The target is a BrnT family toxin from Acidobacteriota.

Target sequence: MFDWDRSNLRKIRAHRIKREEVEQALFNDPIPVYEQDVEGERRYVYYGETYAGRLLAVIVTERGDNIRVVTAYDLDAGQRRDYFERRAQGE

Starting antibody Fv, numbered sequentially along each chain: VH: EVQLQQSGAELVKPGSSVKISCKTSGDTFTFYQINWVKQSHGKSLEWIGNILPDSGTTRYNQKFKGKATLTVDKSSSTAYIQLNSLTSEDSAVYYCARTRLKLSTRLIGIVDYWGQGTTLTVSS VL: DIVMTQSPASLSASVGDTVTITCRASEFIEKFLTWYQQKQGGSPQLLVYAASNLADAVPSRFSGSGSGTQFSLKINRLQPEDFGTYYCQHQSPGRLAFGGGTKLEIK

In silico complex, binder last:
Amino acid sequence: MFDWDRSNLRKIRAHRIKREEVEQALFNDPIPVYEQDVEGERRYVYYGETYAGRLLAVIVTERGDNIRVVTAYDLDAGQRRDYFERRAQGE
Amino acid sequence: EVQLQQSGAELVKPGSSVKISCKTSGDTFTFYQINWVKQSHGKSLEWIGNILPDSGTTRYNQKFKGKATLTVDKSSSTAYIQLNSLTSEDSAVYYCARTRLKLSTRLIGIVDYWGQGTTLTVSS
Amino acid sequence: DIVMTQSPASLSASVGDTVTITCRASEFIEKFLTWYQQKQGGSPQLLVYAASNLADAVPSRFSGSGSGTQFSLKINRLQPEDFGTYYCQHQSPGRLAFGGGTKLEIK
């Protein structure tokens, strides 16, 4: 399901994010925010909350039956407001 | 090819504890959330809680807090439920079931495989 | 928490019949409803996900429909192997909510 390797682990580690925090956010009913095409690859951006309440943006793509985490980072103030507004609207 | 194999039936006395195992094979254990579900005597299914195998992080239905403890052993790809202070009301079939994430139009969770069930009988 | 209400609780039907089972969610769940089949003596098995998508190897005589709060499972040309109990379920990634089940019995 999750396609972790040295490359994407390095990316999230640079943001001081553990793989388990990303996984928690994705299993915790994340909000789809937008999609983008990057170098022929469809990417999906989600806002998710860890079980400890940390708010993350998680960028994912498909790899066969697996989900590849491209990167993840903490939400900034504007993104946090967007997250809570979407939750209040039932998203 | 994916299998969730549960430990065998248990006959135990009131007040005791029991630990039921769920061994997974055919896929990578840490890729899935493991749920535990109670089914009492042909009744509806009750969700007990779940565990993320990678971190060991748990969530519980409030009804089962203090009754159930969920753990994992990553080296053996095995999830466990421990049930404490058993009464006759705990007599049931207990299932493990896994959730995978699927990315289609959006990310969705699917419970795709279930264990065969473990019958627990609590009898004086 | 979201409550899933199934109806009927049981029904009797003959081989060859068409039957419909319904499920209602206490809140809007869009299309995120799952159906399971549990044959006597077995565990639940995935039948339909996201309201209308058949799981692998499920016969086309099964169909799921609905969105929002109202959902149905239809079984055309009922076969002997179709008898058992059917459960609807909603899953957000952090929890499962099951309906009370519908027992489908041979008439």

All structures and binding changes described here come from a model's predictions, not from measurements.

The first variant combines heavy-chain L52I and L107P with light-chain Q91F, and its predicted affinity is lower than that of the starting design. Originally, heavy-chain Leu107 rests against the target's Leu26, Pro30 and Tyr46 and forms a backbone hydrogen bond to Tyr46. Proline has no amide hydrogen and restricts the backbone, so it may disturb this arrangement. The model cannot place the variant reliably, however, and the cause remains open.

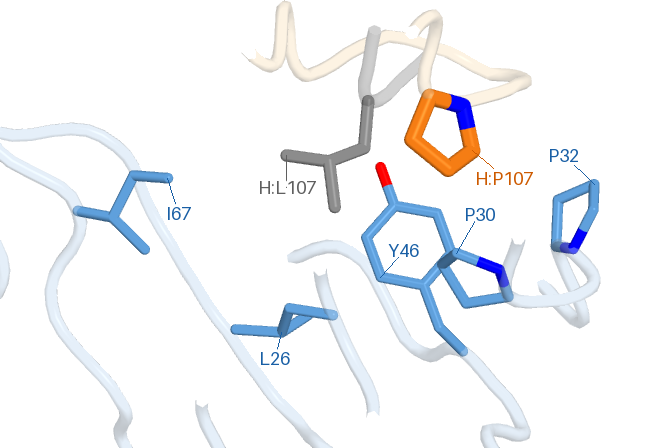
Heavy-chain L107P near the target's Leu26, Pro30 and Tyr46, with the old side chain in gray, the new one in orange and target residues in blue. These views use one predicted model apiece and draw its polar contacts as dashes; only those that persist from model to model count as bonds in the text.

Heavy-chain S55G, R106P and L107F together are expected to reduce affinity greatly. In the starting design, heavy-chain Ser55 touches the target's Glu20, while heavy-chain Arg106 hydrogen-bonds to the backbone of the target's Pro30 and lies against Pro32. Proline cannot donate that bond, and a phenylalanine beside it may be too bulky. With no dependable structure for the variant, these are only possibilities.

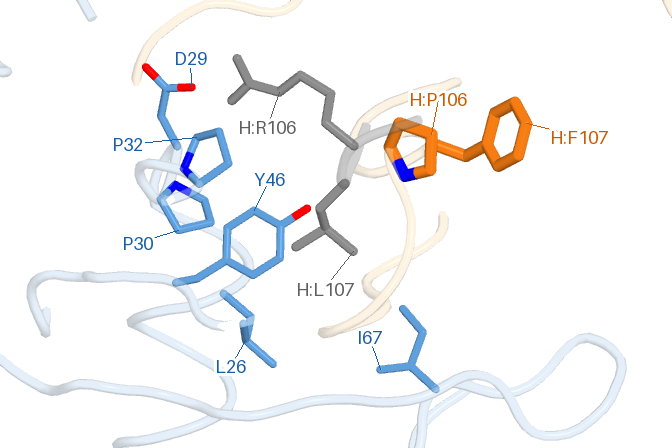
Heavy-chain R106P and L107F, laid onto the earlier design's pose, near the target's Pro30, Pro32 and Tyr46.

With heavy-chain S55M, L101R and L103V, the antibody is much less likely to bind, by the model. Heavy-chain Leu101 normally meets a hydrophobic patch formed by the target's Met1, Phe2, Leu26, Phe27 and Ile67. Heavy-chain Leu103 reaches the target's strands around Tyr44, Tyr46 and Val60. Burying an arginine in the first site would be costly, and valine may be too short for the second, though the variant's placement is too uncertain to check either idea.

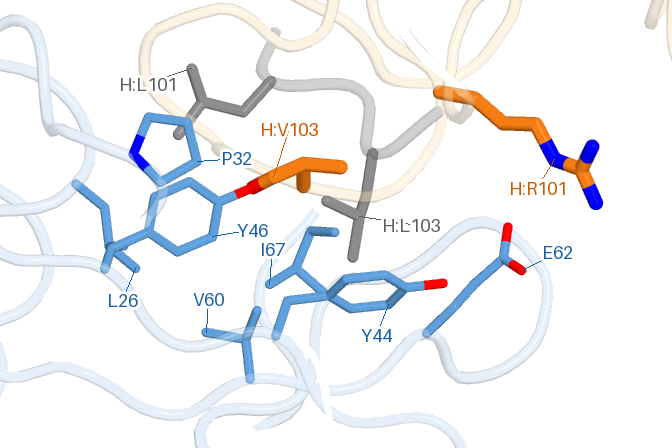
Heavy-chain L101R and L103V near the target's Leu26, Tyr44, Tyr46, Val60 and Ile67.

The modelled interface deteriorates sharply with heavy-chain T30V, L52K and L101I. Heavy-chain Thr30 has no consistent contact to lose, but heavy-chain Leu52 sits against the target's Gln24, Phe27 and Tyr51. A charged lysine plausibly suits those aromatic neighbours poorly, whereas isoleucine at position 101 at least stays hydrophobic. No trustworthy binding arrangement emerges to separate the effects.

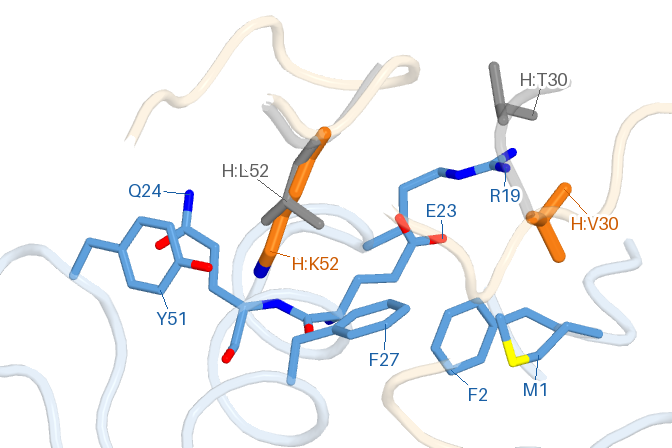
Heavy-chain L52K and T30V, laid onto the earlier design's pose, near the target's Gln24, Phe27 and Tyr51.

Heavy-chain Y32S, L52V and R59G all shrink side chains, and predicted affinity falls. Heavy-chain Tyr32 only grazes the target's Met1, but heavy-chain Arg59 hydrogen-bonds to the target's Asn28 and lies against Tyr51. Glycine gives up that side chain entirely, and valine offers less surface than leucine. Lost contact is a reasonable guess, although the model again settles on no clear placement.

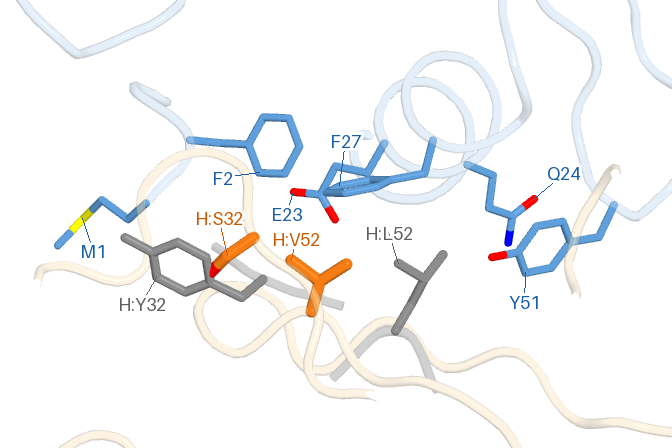
Heavy-chain L52V and Y32S near the target's Met1, Gln24, Phe27 and Tyr51.

Heavy-chain L101I, this time with light-chain F32L and P93R, is expected to enhance affinity greatly, making this the best design so far. The antibody shifts on the target. Heavy-chain Ile101 keeps the target's Leu26, Phe27 and Ile67 but leaves Met1 and Phe2. Light-chain Pro93 lay against the target's Phe27 and Asp29; the arginine replacing it forms a backbone hydrogen bond to Asp29 and salt bridges to Glu49 and Glu91, despite the like charge of the target's nearby Arg87. Light-chain position 32 makes no lasting contact before or after.

Charge pairing is an attractive explanation, but no change is tested alone. L101I also appeared in a variant that fared badly, so a group's outcome says little about each member.

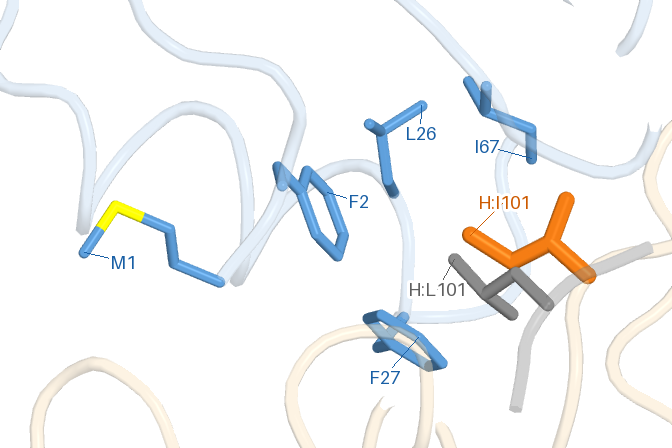
Heavy-chain L101I beside the target's Leu26, Phe27 and Ile67, with Met1 and Phe2 also drawn.

On this new background, heavy-chain T99L with light-chain F28Y and R93H gives much lower predicted affinity. Light-chain His93 keeps the backbone bond to the target's Asp29 but loses the salt bridges, as expected of a shorter, mostly neutral side chain. Heavy-chain Leu99 touches the target's Phe27 just as threonine did, and light-chain Tyr28 loses a faint contact with the target's Glu91. As the antibody shifts, heavy-chain Gln33 also loses its hydrogen bond to the target's Tyr51. The missing charge may contribute, but probably does not act alone.

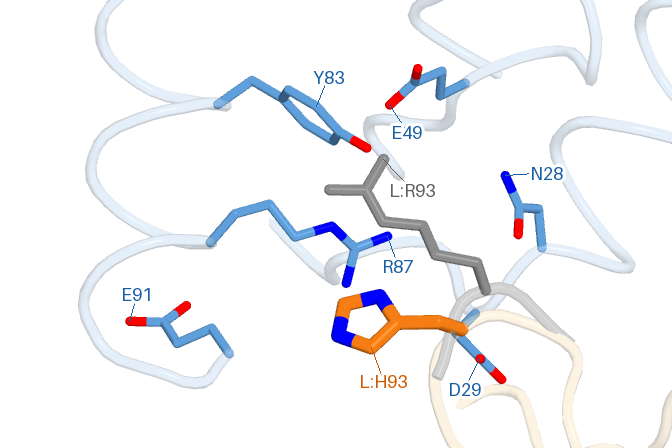
Light-chain R93H near the target's Asp29, Glu49, Arg87 and Glu91.

The single change heavy-chain G109Y makes the antibody far more likely to bind, by the model, and it joins the best design so far. Glycine made no stable contact here. Tyrosine lies against the target's Leu26, Phe27 and Asp29 and hydrogen-bonds to the backbone of Leu26 and Asp29. It seems to fill unused space, with a ring for the nonpolar surface and a hydroxyl for exposed backbone groups. The antibody resettles, and heavy-chain Thr57 gains a hydrogen bond to the target's Gln24 while heavy-chain Gln33 loses its bond to the target's Tyr51. Here the gain can be assigned to one substitution.

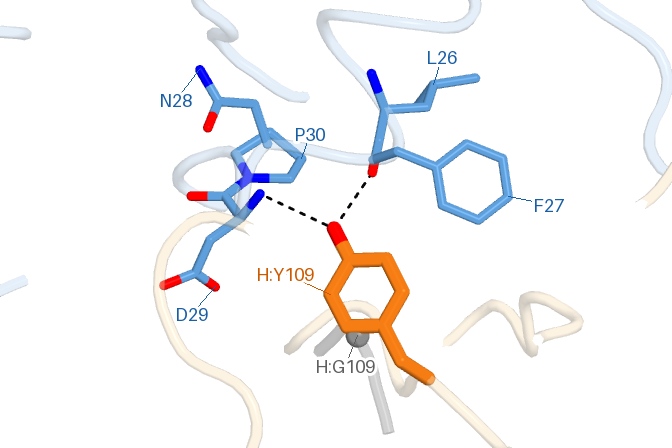
Heavy-chain G109Y beside the target's Leu26, Phe27 and Asp29.

Predicted affinity is essentially unchanged by heavy-chain D54S, T57S and S104G, which are not kept. Heavy-chain Asp54 had a salt bridge to the target's Arg19 but also sat close to the negatively charged Glu23. Serine gives up both the attraction and the repulsion and hydrogen-bonds to Glu23, so the effects may cancel. Heavy-chain Ser57 preserves threonine's contacts with the target's Gln24 and Tyr51, and heavy-chain Gly104 keeps the backbone bond to the target's Tyr46.

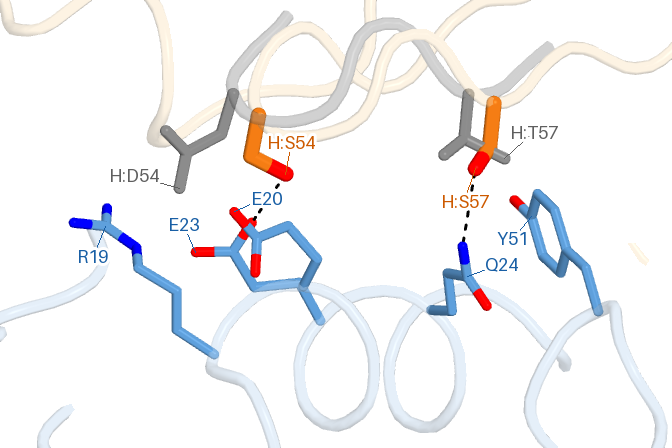
Heavy-chain D54S and T57S near the target's Arg19, Glu23, Gln24 and Tyr51.

Heavy-chain S55N alone is expected to reduce affinity. Asparagine touches the target's Glu20 as serine did, while elsewhere heavy-chain Phe31 loses contact with the target's Met1. The larger side chain may nudge the neighbouring loops, but the contacts offer no clear explanation.

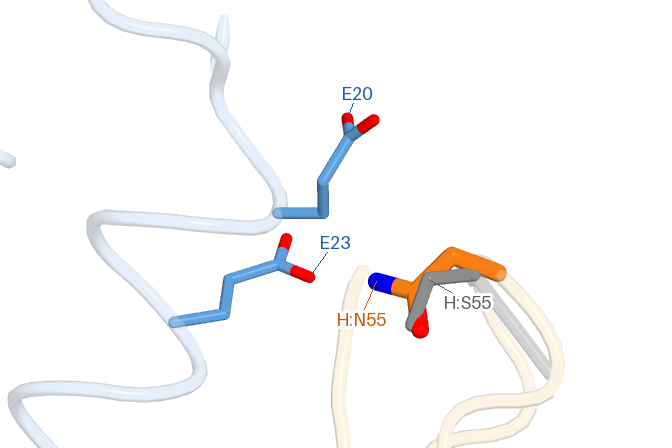
Heavy-chain S55N near the target's Glu20 and Glu23.

Tested by itself, heavy-chain S104G leaves the modelled interface about as good as before, and serine stays. The hydrogen bond to the target's Tyr46 survives because it uses the antibody's backbone, which glycine still supplies. Heavy-chain Leu103 gains contact with the target's Tyr46, and heavy-chain Thr105 gains a backbone bond to the target's Glu35, without evident benefit.

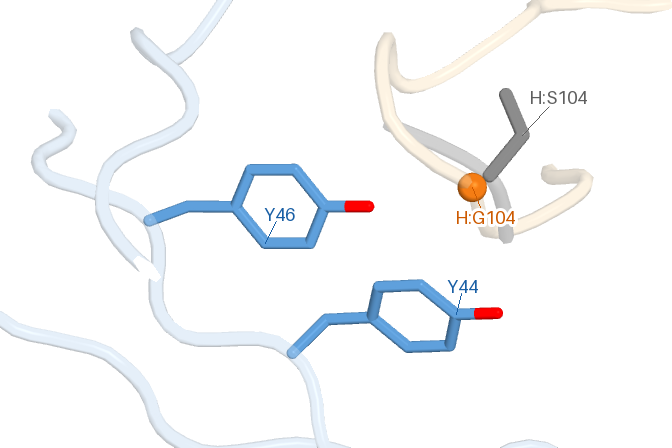
Heavy-chain S104G near the target's Tyr44 and Tyr46.

A variant carrying heavy-chain L52I and T57N with light-chain R93S is less likely to bind, by the model. Both heavy-chain replacements keep their predecessors' contacts around the target's Gln24 and Tyr51. Light-chain Arg93 only brushes the target's Asn28 and Asp29 in the current best design, and serine there makes a backbone bond to Asp29. Losing a positive charge near an acidic surface could matter, but the contacts themselves do not account for the decline.

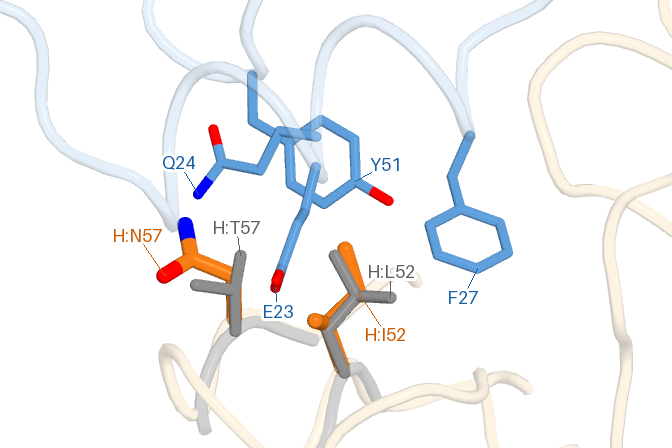
Heavy-chain L52I and T57N near the target's Gln24, Phe27 and Tyr51.

The modelled interface improves when heavy-chain F29S accompanies D54S and T57S, and all three enter the best design so far. Heavy-chain Phe29 had no regular contact, whereas Ser29 forms a backbone-to-backbone hydrogen bond with the target's Asp3 and a hydrogen bond to Asn66. Beside it, heavy-chain Thr30 also bonds to the target's Asn66, and heavy-chain Phe31 trades the target's Met1 for Glu23 and Phe27. Heavy-chain Ser54 gives up the salt bridge, bonds to the target's Glu23 and touches Met1 and Phe2. Heavy-chain Ser57 adds a bond to the target's Glu20.

D54S and T57S made no difference alongside S104G, itself neutral. This suggests that F29S matters, perhaps by letting its loop rearrange, though it may need the other two serines.

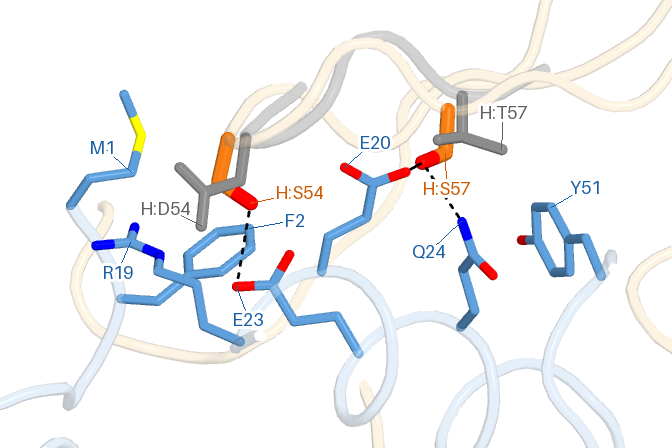
Heavy-chain D54S and T57S near the target's Met1, Phe2, Glu20, Glu23 and Gln24.

Heavy-chain S29G, T30L and S54A lower the predicted affinity. Each removes a hydroxyl. Heavy-chain positions 29 and 30 lose their hold on the target's Asp3 and Asn66, and heavy-chain Ala54 only skims the target's Glu20 and Glu23, without a hydrogen bond. Heavy-chain Leu103 and Leu107 gain some contact, apparently too little to compensate. The result supports small polar residues here without showing which matters most.

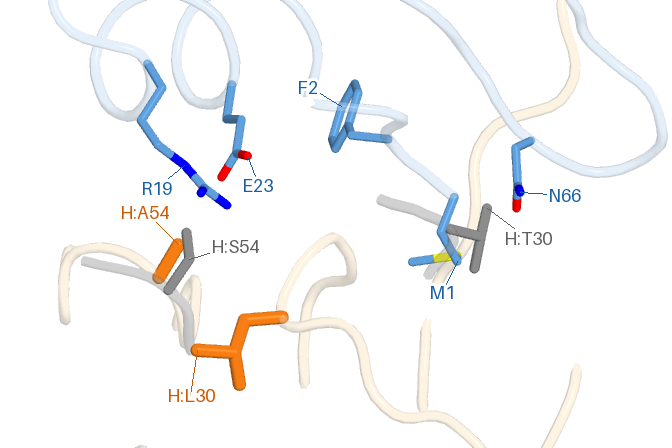
Heavy-chain S54A and T30L near the target's Met1, Phe2, Glu23 and Asn66.

Heavy-chain S55D and S104D with light-chain S92G are expected to weaken binding. Heavy-chain Asp55 gains a hydrogen bond to the target's Gln24 but puts a negative charge against Glu20. Heavy-chain Asp104 loses the backbone bond to the target's Tyr46, although heavy-chain Leu107 picks one up, and heavy-chain Ser29 loses its bond to the target's Asn66. Light-chain Gly92, like serine, hardly meets the target's Asp29. The added acids are plausible causes on this carboxylate-rich surface, but neither is isolated.

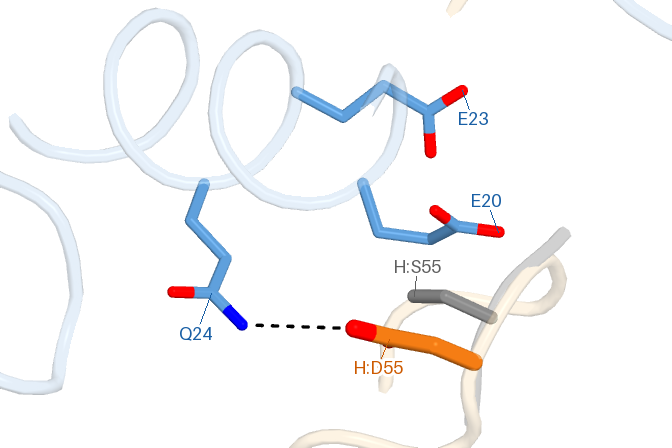
Heavy-chain S55D near the target's Glu20, Glu23 and Gln24.

The best design overall carries heavy-chain F29S, D54S, T57S, L101I and G109Y with light-chain F32L and P93R. Its interface is modelled with confidence, and its predicted affinity is much higher than at the start.

Final sequence: VH: EVQLQQSGAELVKPGSSVKISCKTSGDTSTFYQINWVKQSHGKSLEWIGNILPSSGSTRYNQKFKGKATLTVDKSSSTAYIQLNSLTSEDSAVYYCARTRIKLSTRLIYIVDYWGQGTTLTVSS VL: DIVMTQSPASLSASVGDTVTITCRASEFIEKLLTWYQQKQGGSPQLLVYAASNLADAVPSRFSGSGSGTQFSLKINRLQPEDFGTYYCQHQSRGRLAFGGGTKLEIK

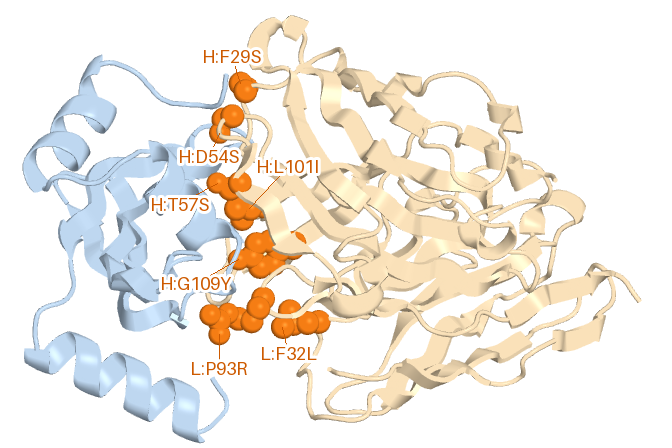
The final complex, with the target in pale blue, the antibody in pale orange and the side chains that differ from the start as orange spheres.

The predictions favor a binder that covers the target's Leu26, Phe27, Tyr46 and Ile67 with hydrophobic side chains, here heavy-chain Phe31, Leu52, Ile101, Leu103 and Leu107. The clearest single gain is heavy-chain Tyr109, which combines aromatic contact with hydrogen bonds to the target's backbone. Around this core, they favor small hydroxyl-bearing residues at heavy-chain positions 29, 30, 54, 55 and 57, facing the target's Asp3, Asn66, Glu20, Glu23 and Gln24. Arginine appears to suit heavy-chain position 59, by the target's Asn28 and Tyr51, and light-chain position 93, by its Asp29 and Glu49.

The predictions disfavor asparagine at heavy-chain position 55. On weaker evidence from grouped changes, they also argue against charges in the hydrophobic core, prolines at heavy-chain positions 106 and 107, aspartate at heavy-chain positions 55 and 104, and removing the hydroxyls and arginines around the rim.